The target is HicA from Thermococcus, the toxin of a toxin-antitoxin pair, and the sequence used here may cover only one domain. The site spans several beta strands and adjoining loops. The binder is a 123-residue nanobody, numbered sequentially rather than by an antibody convention.

Target sequence: MPMKRDHLVSTLTSKGFQKVTNRDHDWFFFVDPHTGEVYTQIRTKLSRGKKYKTLSDDLLQKIRRQLKFENKKQFTDYIKCTYTHVDHYNSLKQRGLI

Starting nanobody: QVQLVESGGGLAKPGGSLRLSCVATGTIVRDNVLGWYRQAPGKDRELVAEIDLDGEREYADSVKGRFTISRDDAKNAVYLQMSDLKSEDTAVYYCNILEFVYRGGRLVLDDYWGQGTRVTVSS

This is the structural model for those sequences.
Amino acid sequence: MPMKRDHLVSTLTSKGFQKVTNRDHDWFFFVDPHTGEVYTQIRTKLSRGKKYKTLSDDLLQKIRRQLKFENKKQFTDYIKCTYTHVDHYNSLKQRGLI
Amino acid sequence: QVQLVESGGGLAKPGGSLRLSCVATGTIVRDNVLGWYRQAPGKDRELVAEIDLDGEREYADSVKGRFTISRDDAKNAVYLQMSDLKSEDTAVYYCNILEFVYRGGRLVLDDYWGQGTRVTVSS
Repeated sequence: MPMKRDHLVSTLTSKGFQKVTNRDHDWFFFVDPHTGEVYTQIRTKLSRGKKYKTLSDDLLQKIRRQLKFENKKQFTDYIKCTYTHVDHYNSLKQRGLI
Repeated sequence: QVQLVESGGGLAKPGGSLRLSCVATGTIVRDNVLGWYRQAPGKDRELVAEIDLDGEREYADSVKGRFTISRDDAKNAVYLQMSDLKSEDTAVYYCNILEFVYRGGRLVLDDYWGQGTRVTVSS
């Protein structure tokens, strides 16, 4: 299920990730929905440039794993806004990842 | 104050090896994104190698299979092992730390560079 890079960036920044940009990459770090604490261990990075305007299924699976979504369905639900920032926080806490 | 001190540059013959070192003070290398960049005369500075907080390494296509980035958390250092050197590798090499600093409820970015170490590869 390929998707547009801009769609993923918009979803992440609106739903619990802080974007931090350097010369080569946009970095995304998970933010605690209750305290605003940044969990740098829950993160991904995206390369910039024309060849990255569409994200392949393989890259999306890498991103899903790095952000610690449990499976494709959970990540898809997050993108569709039926799995929330707080839901992900609870999942990460229950699993001891934060 | 963050300081980065590079060493290990010098003259090499084609096919040779060099090991660049960068020792950091005023920050913790384990917590940050570490990189080596290079700048040849008349060219823009370019990424050579990067190691992120997860230990994920990224390399420029021109150096893949020949260069290895690594870090030593105990020595607070980052290294670039360069092998099978080519004349195209001639450049000033810069150590880079991308420091994530938590400030006022936001993560902000501080970017630090070493002074550079020259690598010359000539026959």

At the outset, the nanobody's CDR3 loop lies against target Val20, Trp27, Phe29 and Val38, while acidic side chains in CDR2 meet target Arg43, Lys45 and Lys62. Framework and CDR3 residues surround target Arg23. All structures and binding effects described here are computed, and none has been tested by experiment. Each round makes substitutions in the best design so far and is judged against it.

## Round 1: p.Glu56Tyr

The p.Glu56Tyr variant of the binder is predicted to lose affinity. In CDR2, Glu56 forms a salt bridge with target Lys62 and a hydrogen bond with target Gln66, whereas tyrosine only grazes them. Binder Asp54 also loses its salt bridge to target Arg43, although Asp52 picks one up. Removing a negative charge from this basic neighborhood probably contributes to the loss.

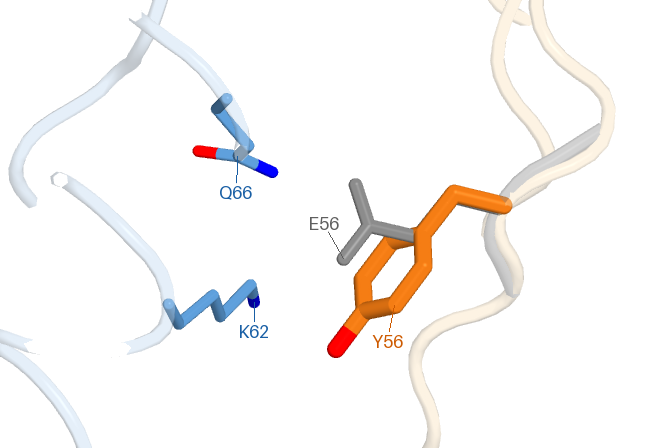
Close-up of p.Glu56Tyr near target Lys62 and Gln66, with the old binder laid onto the new pose, the old side chain gray, the new one orange and target residues blue. Dashes in these pictures mark polar contacts in a single prediction; only those that persist from model to model count as bonds in the text.

## Round 2: p.Phe100Tyr

In silico, p.Phe100Tyr should sharply lower affinity for the target. Phe100, in CDR3, rests against target Trp27 and Phe29. Tyrosine adds only a hydroxyl, yet the variant cannot be placed reliably on the target. A polar group may be costly to bury among these aromatic rings.

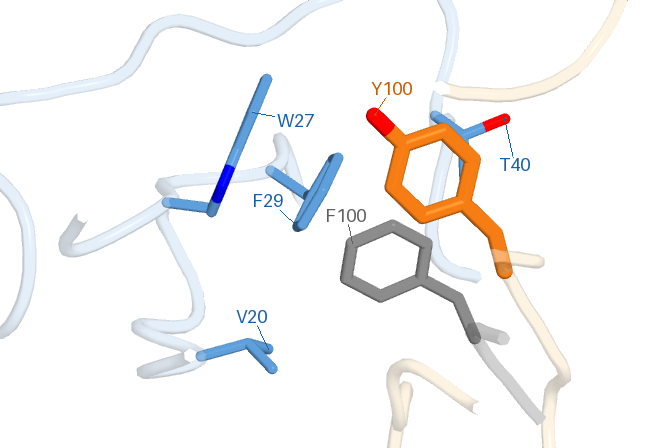
Close-up of p.Phe100Tyr with target Val20, Trp27, Phe29 and Thr40.

## Round 3: p.Asp54Glu and p.Val108Glu

The variant carrying p.Asp54Glu and p.Val108Glu shows a predicted loss in affinity. Asp54 in CDR2 pairs with target Arg43, while Val108 in CDR3 makes no lasting contact. Glutamate keeps the charge at 54 but lengthens its reach, and adds a charge at 108. The resulting pose is uncertain, and the two effects cannot be separated.

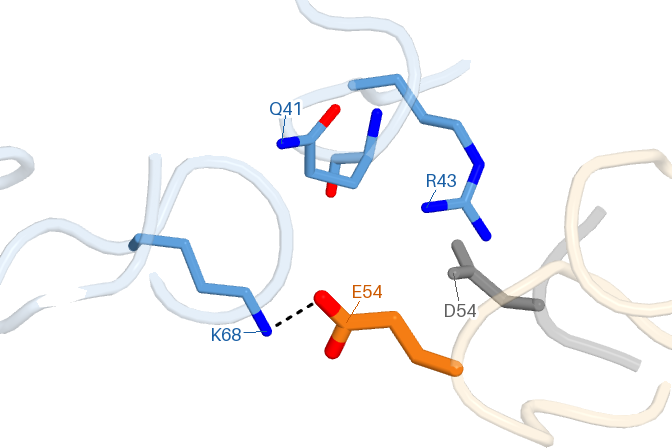
Close-up of p.Asp54Glu with target Gln41, Arg43 and Lys68.

## Round 4: p.Tyr102Glu and p.Leu107Tyr

With p.Tyr102Glu and p.Leu107Tyr, modeled binding to the target is worse. Both original CDR3 residues touch target Val38, and Leu107 also lies against target Val20 and Phe29 while its backbone bonds to target Gln18. No dependable pose emerges for the variant. Either a charge or a larger ring could disturb this nonpolar surface.

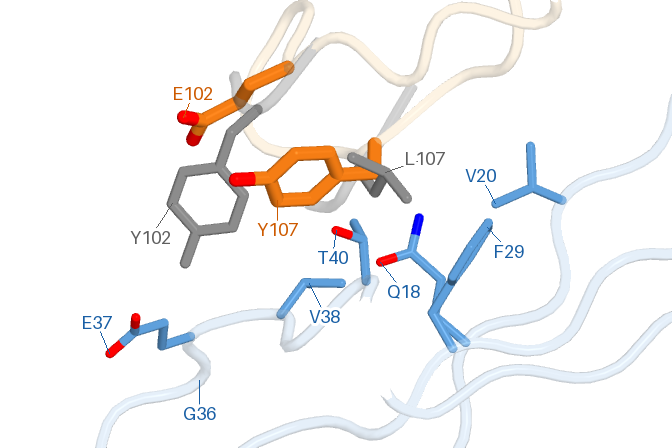
Close-up of p.Tyr102Glu and p.Leu107Tyr with target residues including Val20, Phe29 and Val38.

## Round 5: p.Glu56Leu

The p.Glu56Leu variant is expected to lose affinity, and its placement is uncertain. Leucine can supply neither the salt bridge to target Lys62 nor the hydrogen bond to target Gln66. Together with the tyrosine result, this suggests that charge serves position 56 better than hydrophobic bulk.

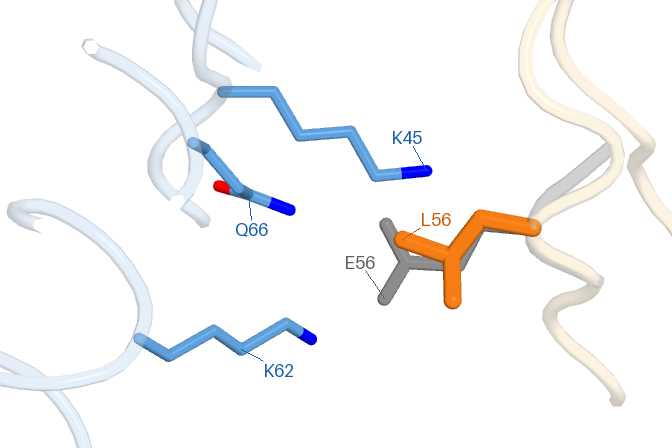
Close-up of p.Glu56Leu near target Lys45, Lys62 and Gln66, with the variant laid onto the earlier design's pose.

## Round 6: p.Asp52Glu and p.Phe100Gly

In silico, p.Asp52Glu with p.Phe100Gly should greatly lower affinity. Asp52 in CDR2 sits against target Trp27 and pairs with target Lys45. Lengthening it could upset that fit, while glycine at 100 removes the ring that covers target Trp27 and Phe29. Without a trustworthy pose or separate variants, the loss cannot be assigned to either.

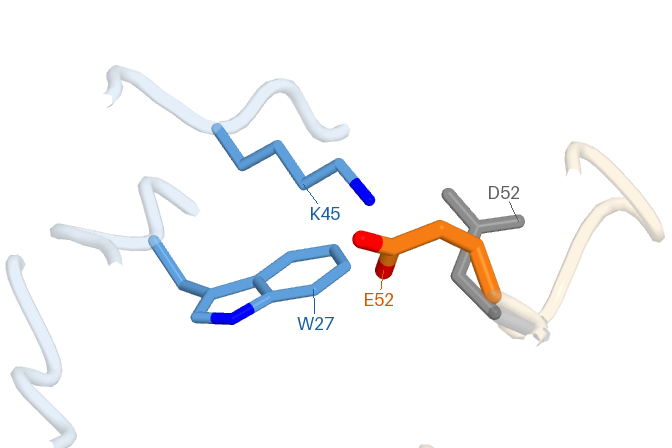
Close-up of p.Asp52Glu near target Trp27 and Lys45, with the variant laid onto the earlier design's pose.

## Round 7: p.Leu98Glu

Variant p.Leu98Glu brings a predicted gain in affinity. Leu98 in CDR3 simply rests against target Asn22. Glutamate keeps that contact, adds a hydrogen bond to it, and forms a salt bridge with target Arg23, so it appears better matched to this polar loop.

In CDR2, Glu56 gains a salt bridge to target Lys45 but loses its bond to target Gln66. Binder Glu50 loses its own bridge to that lysine and lies near the like charge of target Asp24. The variant becomes the best design so far.

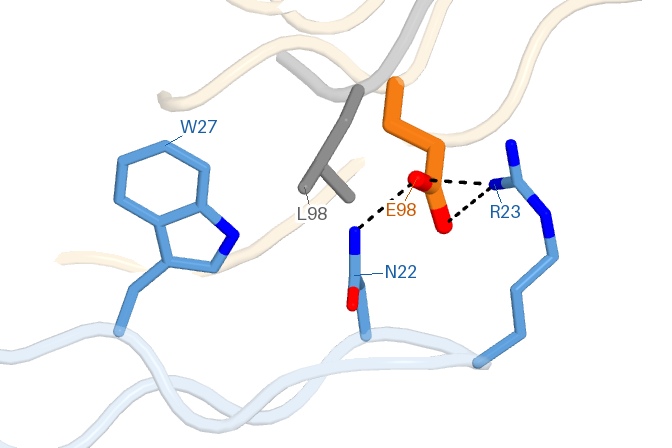
Close-up of p.Leu98Glu with target Asn22, Arg23 and Trp27.

## Round 8: p.Val33Trp

Under p.Val33Trp, computed binding is worse. Val33 in CDR1 touches target Trp27, and the much larger tryptophan also reaches target Lys45 and Gln66. However, the nanobody adopts a different pose. The added bulk may force it out of a better arrangement, so more contact at one residue need not help the whole interface.

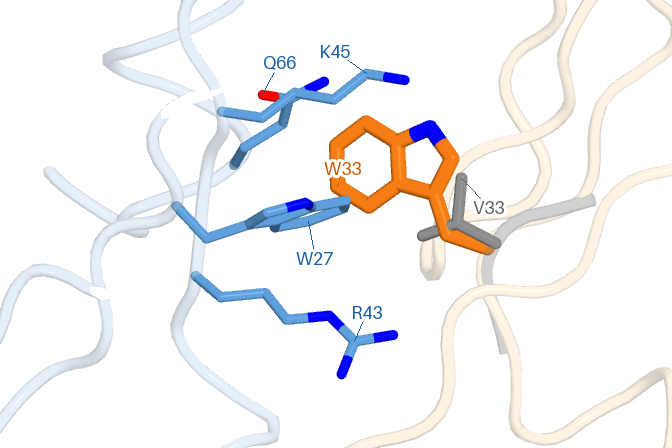
Close-up of p.Val33Trp near target Trp27, Arg43, Lys45 and Gln66, with the old binder laid onto the new pose.

## Round 9: p.Asp54Tyr

The p.Asp54Tyr variant is predicted to lose a great deal of affinity. A bulky neutral ring replaces the carboxylate that pairs with target Arg43, and no reliable pose is found. Since the variant containing glutamate here also fared worse, both charge and short length may matter, though that earlier variant carried a second substitution.

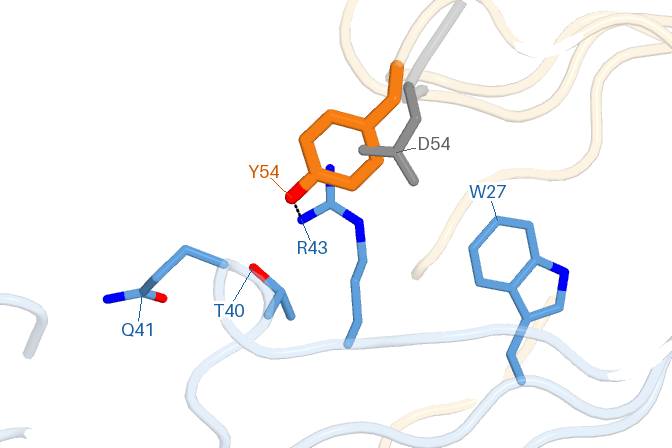
Close-up of p.Asp54Tyr with target Trp27, Thr40, Gln41 and Arg43.

## Round 10: p.Glu98His and p.Leu107His

In silico, p.Glu98His with p.Leu107His should lower affinity steeply. Histidine cannot reproduce the salt bridge from Glu98 to target Arg23. At 107, it puts a polar ring where leucine meets target Val20, Phe29 and Thr40. The variant's position on the target is unresolved, and either change could be responsible.

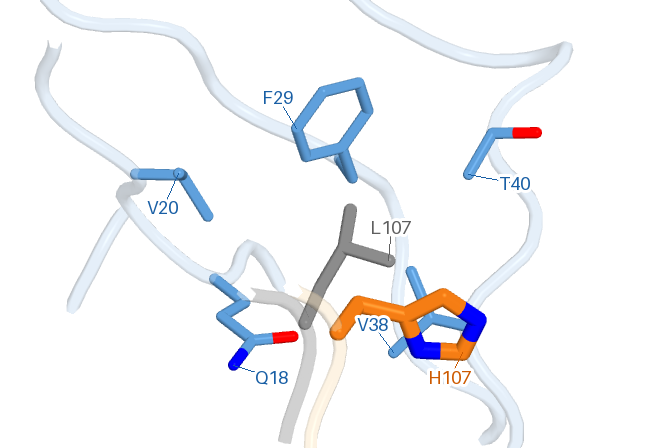
Close-up of p.Leu107His with target Gln18, Val20, Phe29, Val38 and Thr40.

## Round 11: p.Glu56Asp and p.Glu58Lys

The variant combining p.Glu56Asp and p.Glu58Lys shows a predicted gain in affinity. Glu58 in CDR2 hydrogen-bonds to target His25 but lies close to target Asp24, another acid. Lysine gives up that bond and turns the likely repulsion into a salt bridge. The shorter Asp56 keeps the bridge to target Lys45 and releases target Lys62.

Nearby, binder Asp54 gains a bridge to target Lys45, and Leu53 gains a backbone hydrogen bond to target Arg43. Better charge matching is a plausible explanation, although neither substitution is tested alone. Both are carried forward, along with Glu98.

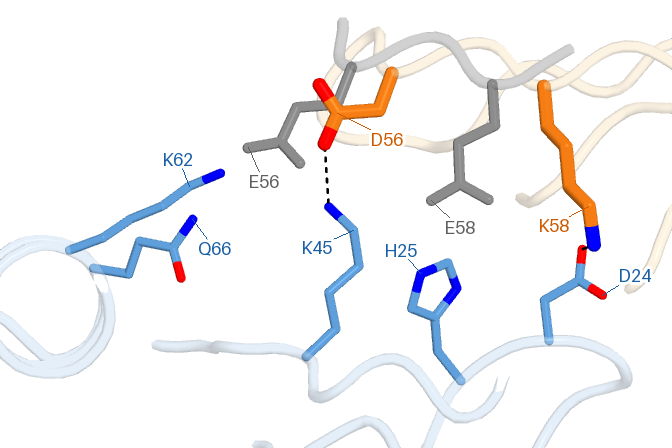
Close-up of p.Glu56Asp and p.Glu58Lys with target Asp24, His25, Lys45, Lys62 and Gln66.

## Round 12: p.Asp31Leu and p.Tyr102Phe

With p.Asp31Leu and p.Tyr102Phe, modeled binding is much worse. Phenylalanine still touches target Val38 but lacks the hydroxyl that bonds to the backbone of target Gly36. Position 31, in CDR1, makes no persistent contact with either side chain. Binder Asn96 and Glu98 also lose interactions with target Arg23, so the missing hydroxyl need not be the cause.

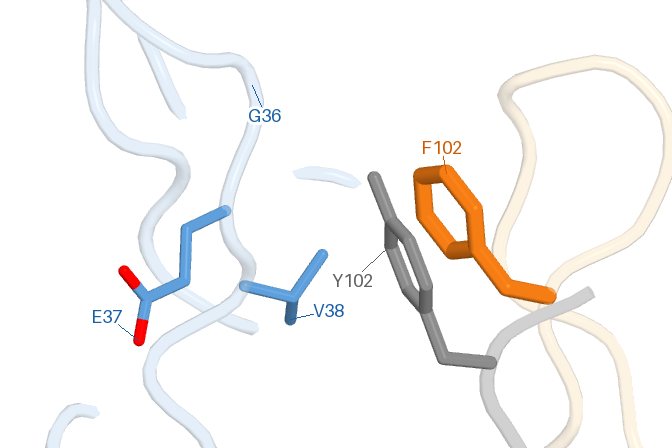
Close-up of p.Tyr102Phe with target Gly36, Glu37 and Val38.

## Round 13: p.Leu107Thr

The p.Leu107Thr variant is expected to lose substantial affinity. Threonine keeps the backbone bond to target Gln18, adds another hydrogen bond to it and still touches target Val20, but no longer reaches target Phe29. The extra bond apparently cannot repay the lost nonpolar contact. A preference for leucine also fits the paired variants containing tyrosine or histidine here.

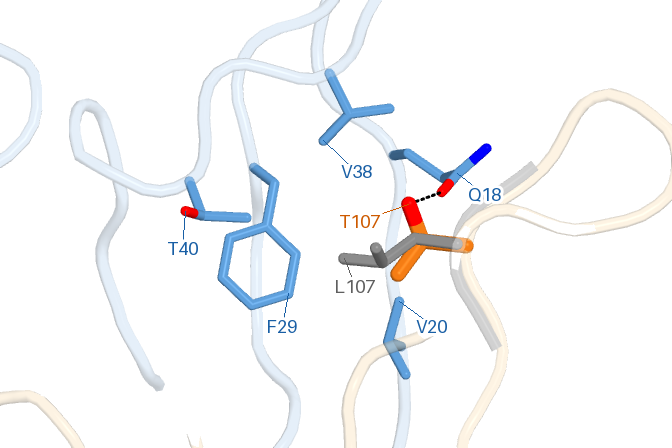
Close-up of p.Leu107Thr with target Gln18, Val20, Phe29, Val38 and Thr40.

## Round 14: p.Glu98Leu

In silico, p.Glu98Leu should lower affinity markedly. The restored leucine only brushes target Asn22, whereas glutamate bonds to it and engages both the side chain and backbone of target Arg23. Binder Asn96 and Asp111 lose their bonds to that arginine too. This reversal supports round 7 and suggests that Glu98 steadies a wider polar network.

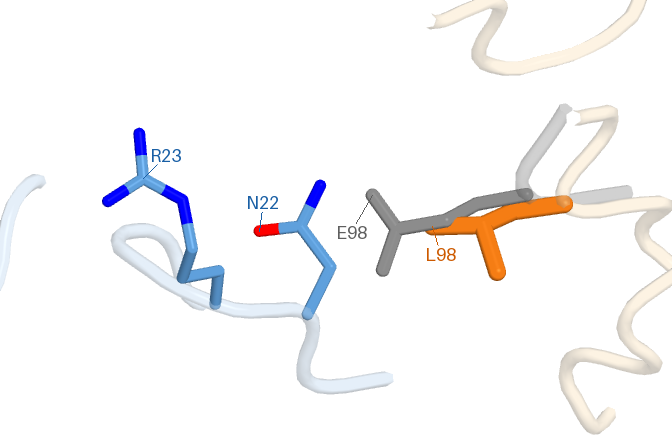
Close-up of p.Glu98Leu with target Asn22 and Arg23.

## Round 15: p.Leu53Met

Variant p.Leu53Met shows essentially no change in predicted affinity. Like leucine, methionine at this CDR2 position lies against target Trp27 and Arg43. It also reaches target Phe29, but the backbone hydrogen bond to the arginine disappears. The gain and loss may cancel, and the best design so far keeps Leu53.

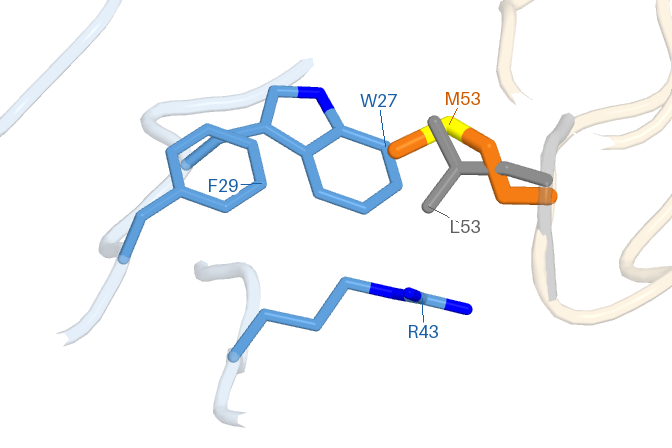
Close-up of p.Leu53Met with target Trp27, Phe29 and Arg43.

## Round 16: p.Asp31Leu and p.Leu53Met

Under p.Asp31Leu and p.Leu53Met together, computed binding is far worse. Met53 makes the same contacts as in round 15, and Leu31 has no stable partner on the target. Binder Asn96 again loses its hydrogen bond to target Arg23. Because methionine alone is about neutral, suspicion falls on position 31.

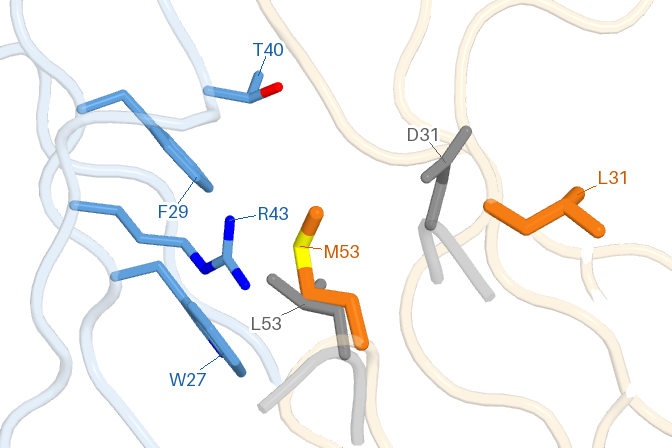
Close-up of p.Asp31Leu and p.Leu53Met with target Trp27, Phe29, Thr40 and Arg43.

## Round 17: p.Asp31Leu

The p.Asp31Leu variant is predicted to lose much affinity, so this substitution alone could account for rounds 12 and 16. Direct contacts do not explain it, since neither side chain consistently touches the target. All three Leu31 variants lose the bond from Asn96 to target Arg23 and the packing of Glu98 against it. Here, binder Phe100 also leaves target Trp27. Asp31 may therefore help hold the binding loops in shape.

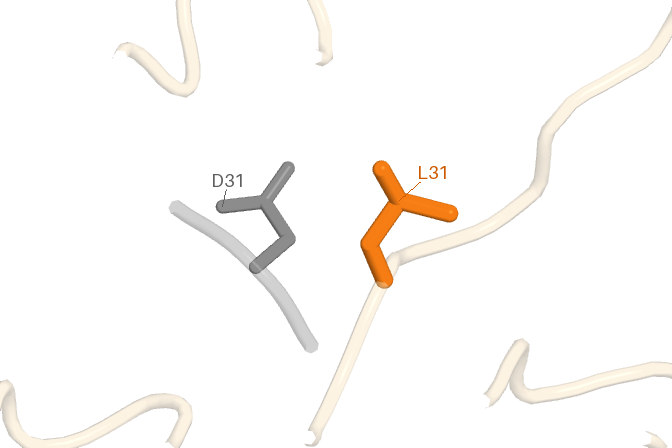
Close-up of p.Asp31Leu, with no target residue near enough to be drawn.

## Round 18: p.Asn96Leu and p.Leu109Thr

In silico, p.Asn96Leu with p.Leu109Thr should lower affinity. Both lie in CDR3. Leu96 rests against target Arg23 but cannot hydrogen-bond to it as asparagine does, and the smaller Thr109 only skims target Asn22, where leucine fits closely. Binder Glu98 also loses its hold on Asn22. The grip on this loop seems to loosen, through either substitution or both.

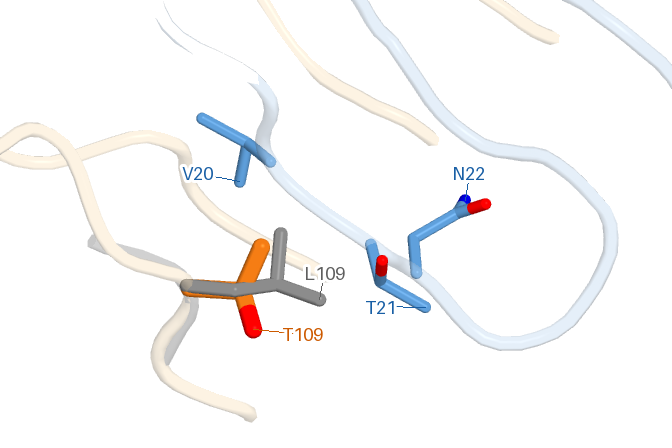
Close-up of p.Leu109Thr with target Val20, Thr21 and Asn22.

## What the target asks of a binder

The best design overall comes from round 11 and carries p.Glu56Asp, p.Glu58Lys and p.Leu98Glu. It is predicted to bind far better than the starting nanobody, with moderate confidence in the modeled interface.

Final nanobody: QVQLVESGGGLAKPGGSLRLSCVATGTIVRDNVLGWYRQAPGKDRELVAEIDLDGDRKYADSVKGRFTISRDDAKNAVYLQMSDLKSEDTAVYYCNIEEFVYRGGRLVLDDYWGQGTRVTVSS

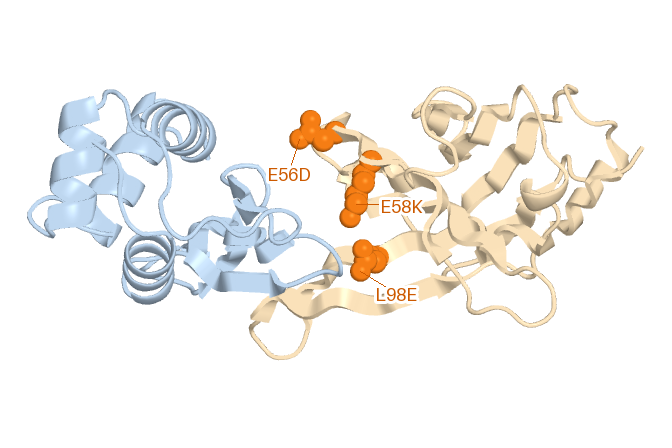
The whole final complex, with the target pale blue, the binder pale orange and the side chains that differ from the start shown as orange spheres.

The predictions favor nonpolar side chains over target Val20, Trp27 and Phe29, supplied by binder Phe100, Leu107 and either leucine or methionine at 53. Around target Asn22 and Arg23, they favor an acid at binder position 98, supported by Tyr37, Asn96, Leu109 and Asp111. In CDR2, they favor aspartates at 52, 54 and 56 facing the basic patch of target Arg43 and Lys45, and lysine at 58 opposite target Asp24, although the evidence for Asp56 and Lys58 is joint.

The same predictions argue against adding polarity at binder positions 100 or 107, replacing the acids at 54, 56 or 98 with neutral side chains, and putting a bulky ring at 33. They also favor keeping Asp31, which appears to matter without making any steady contact with the target.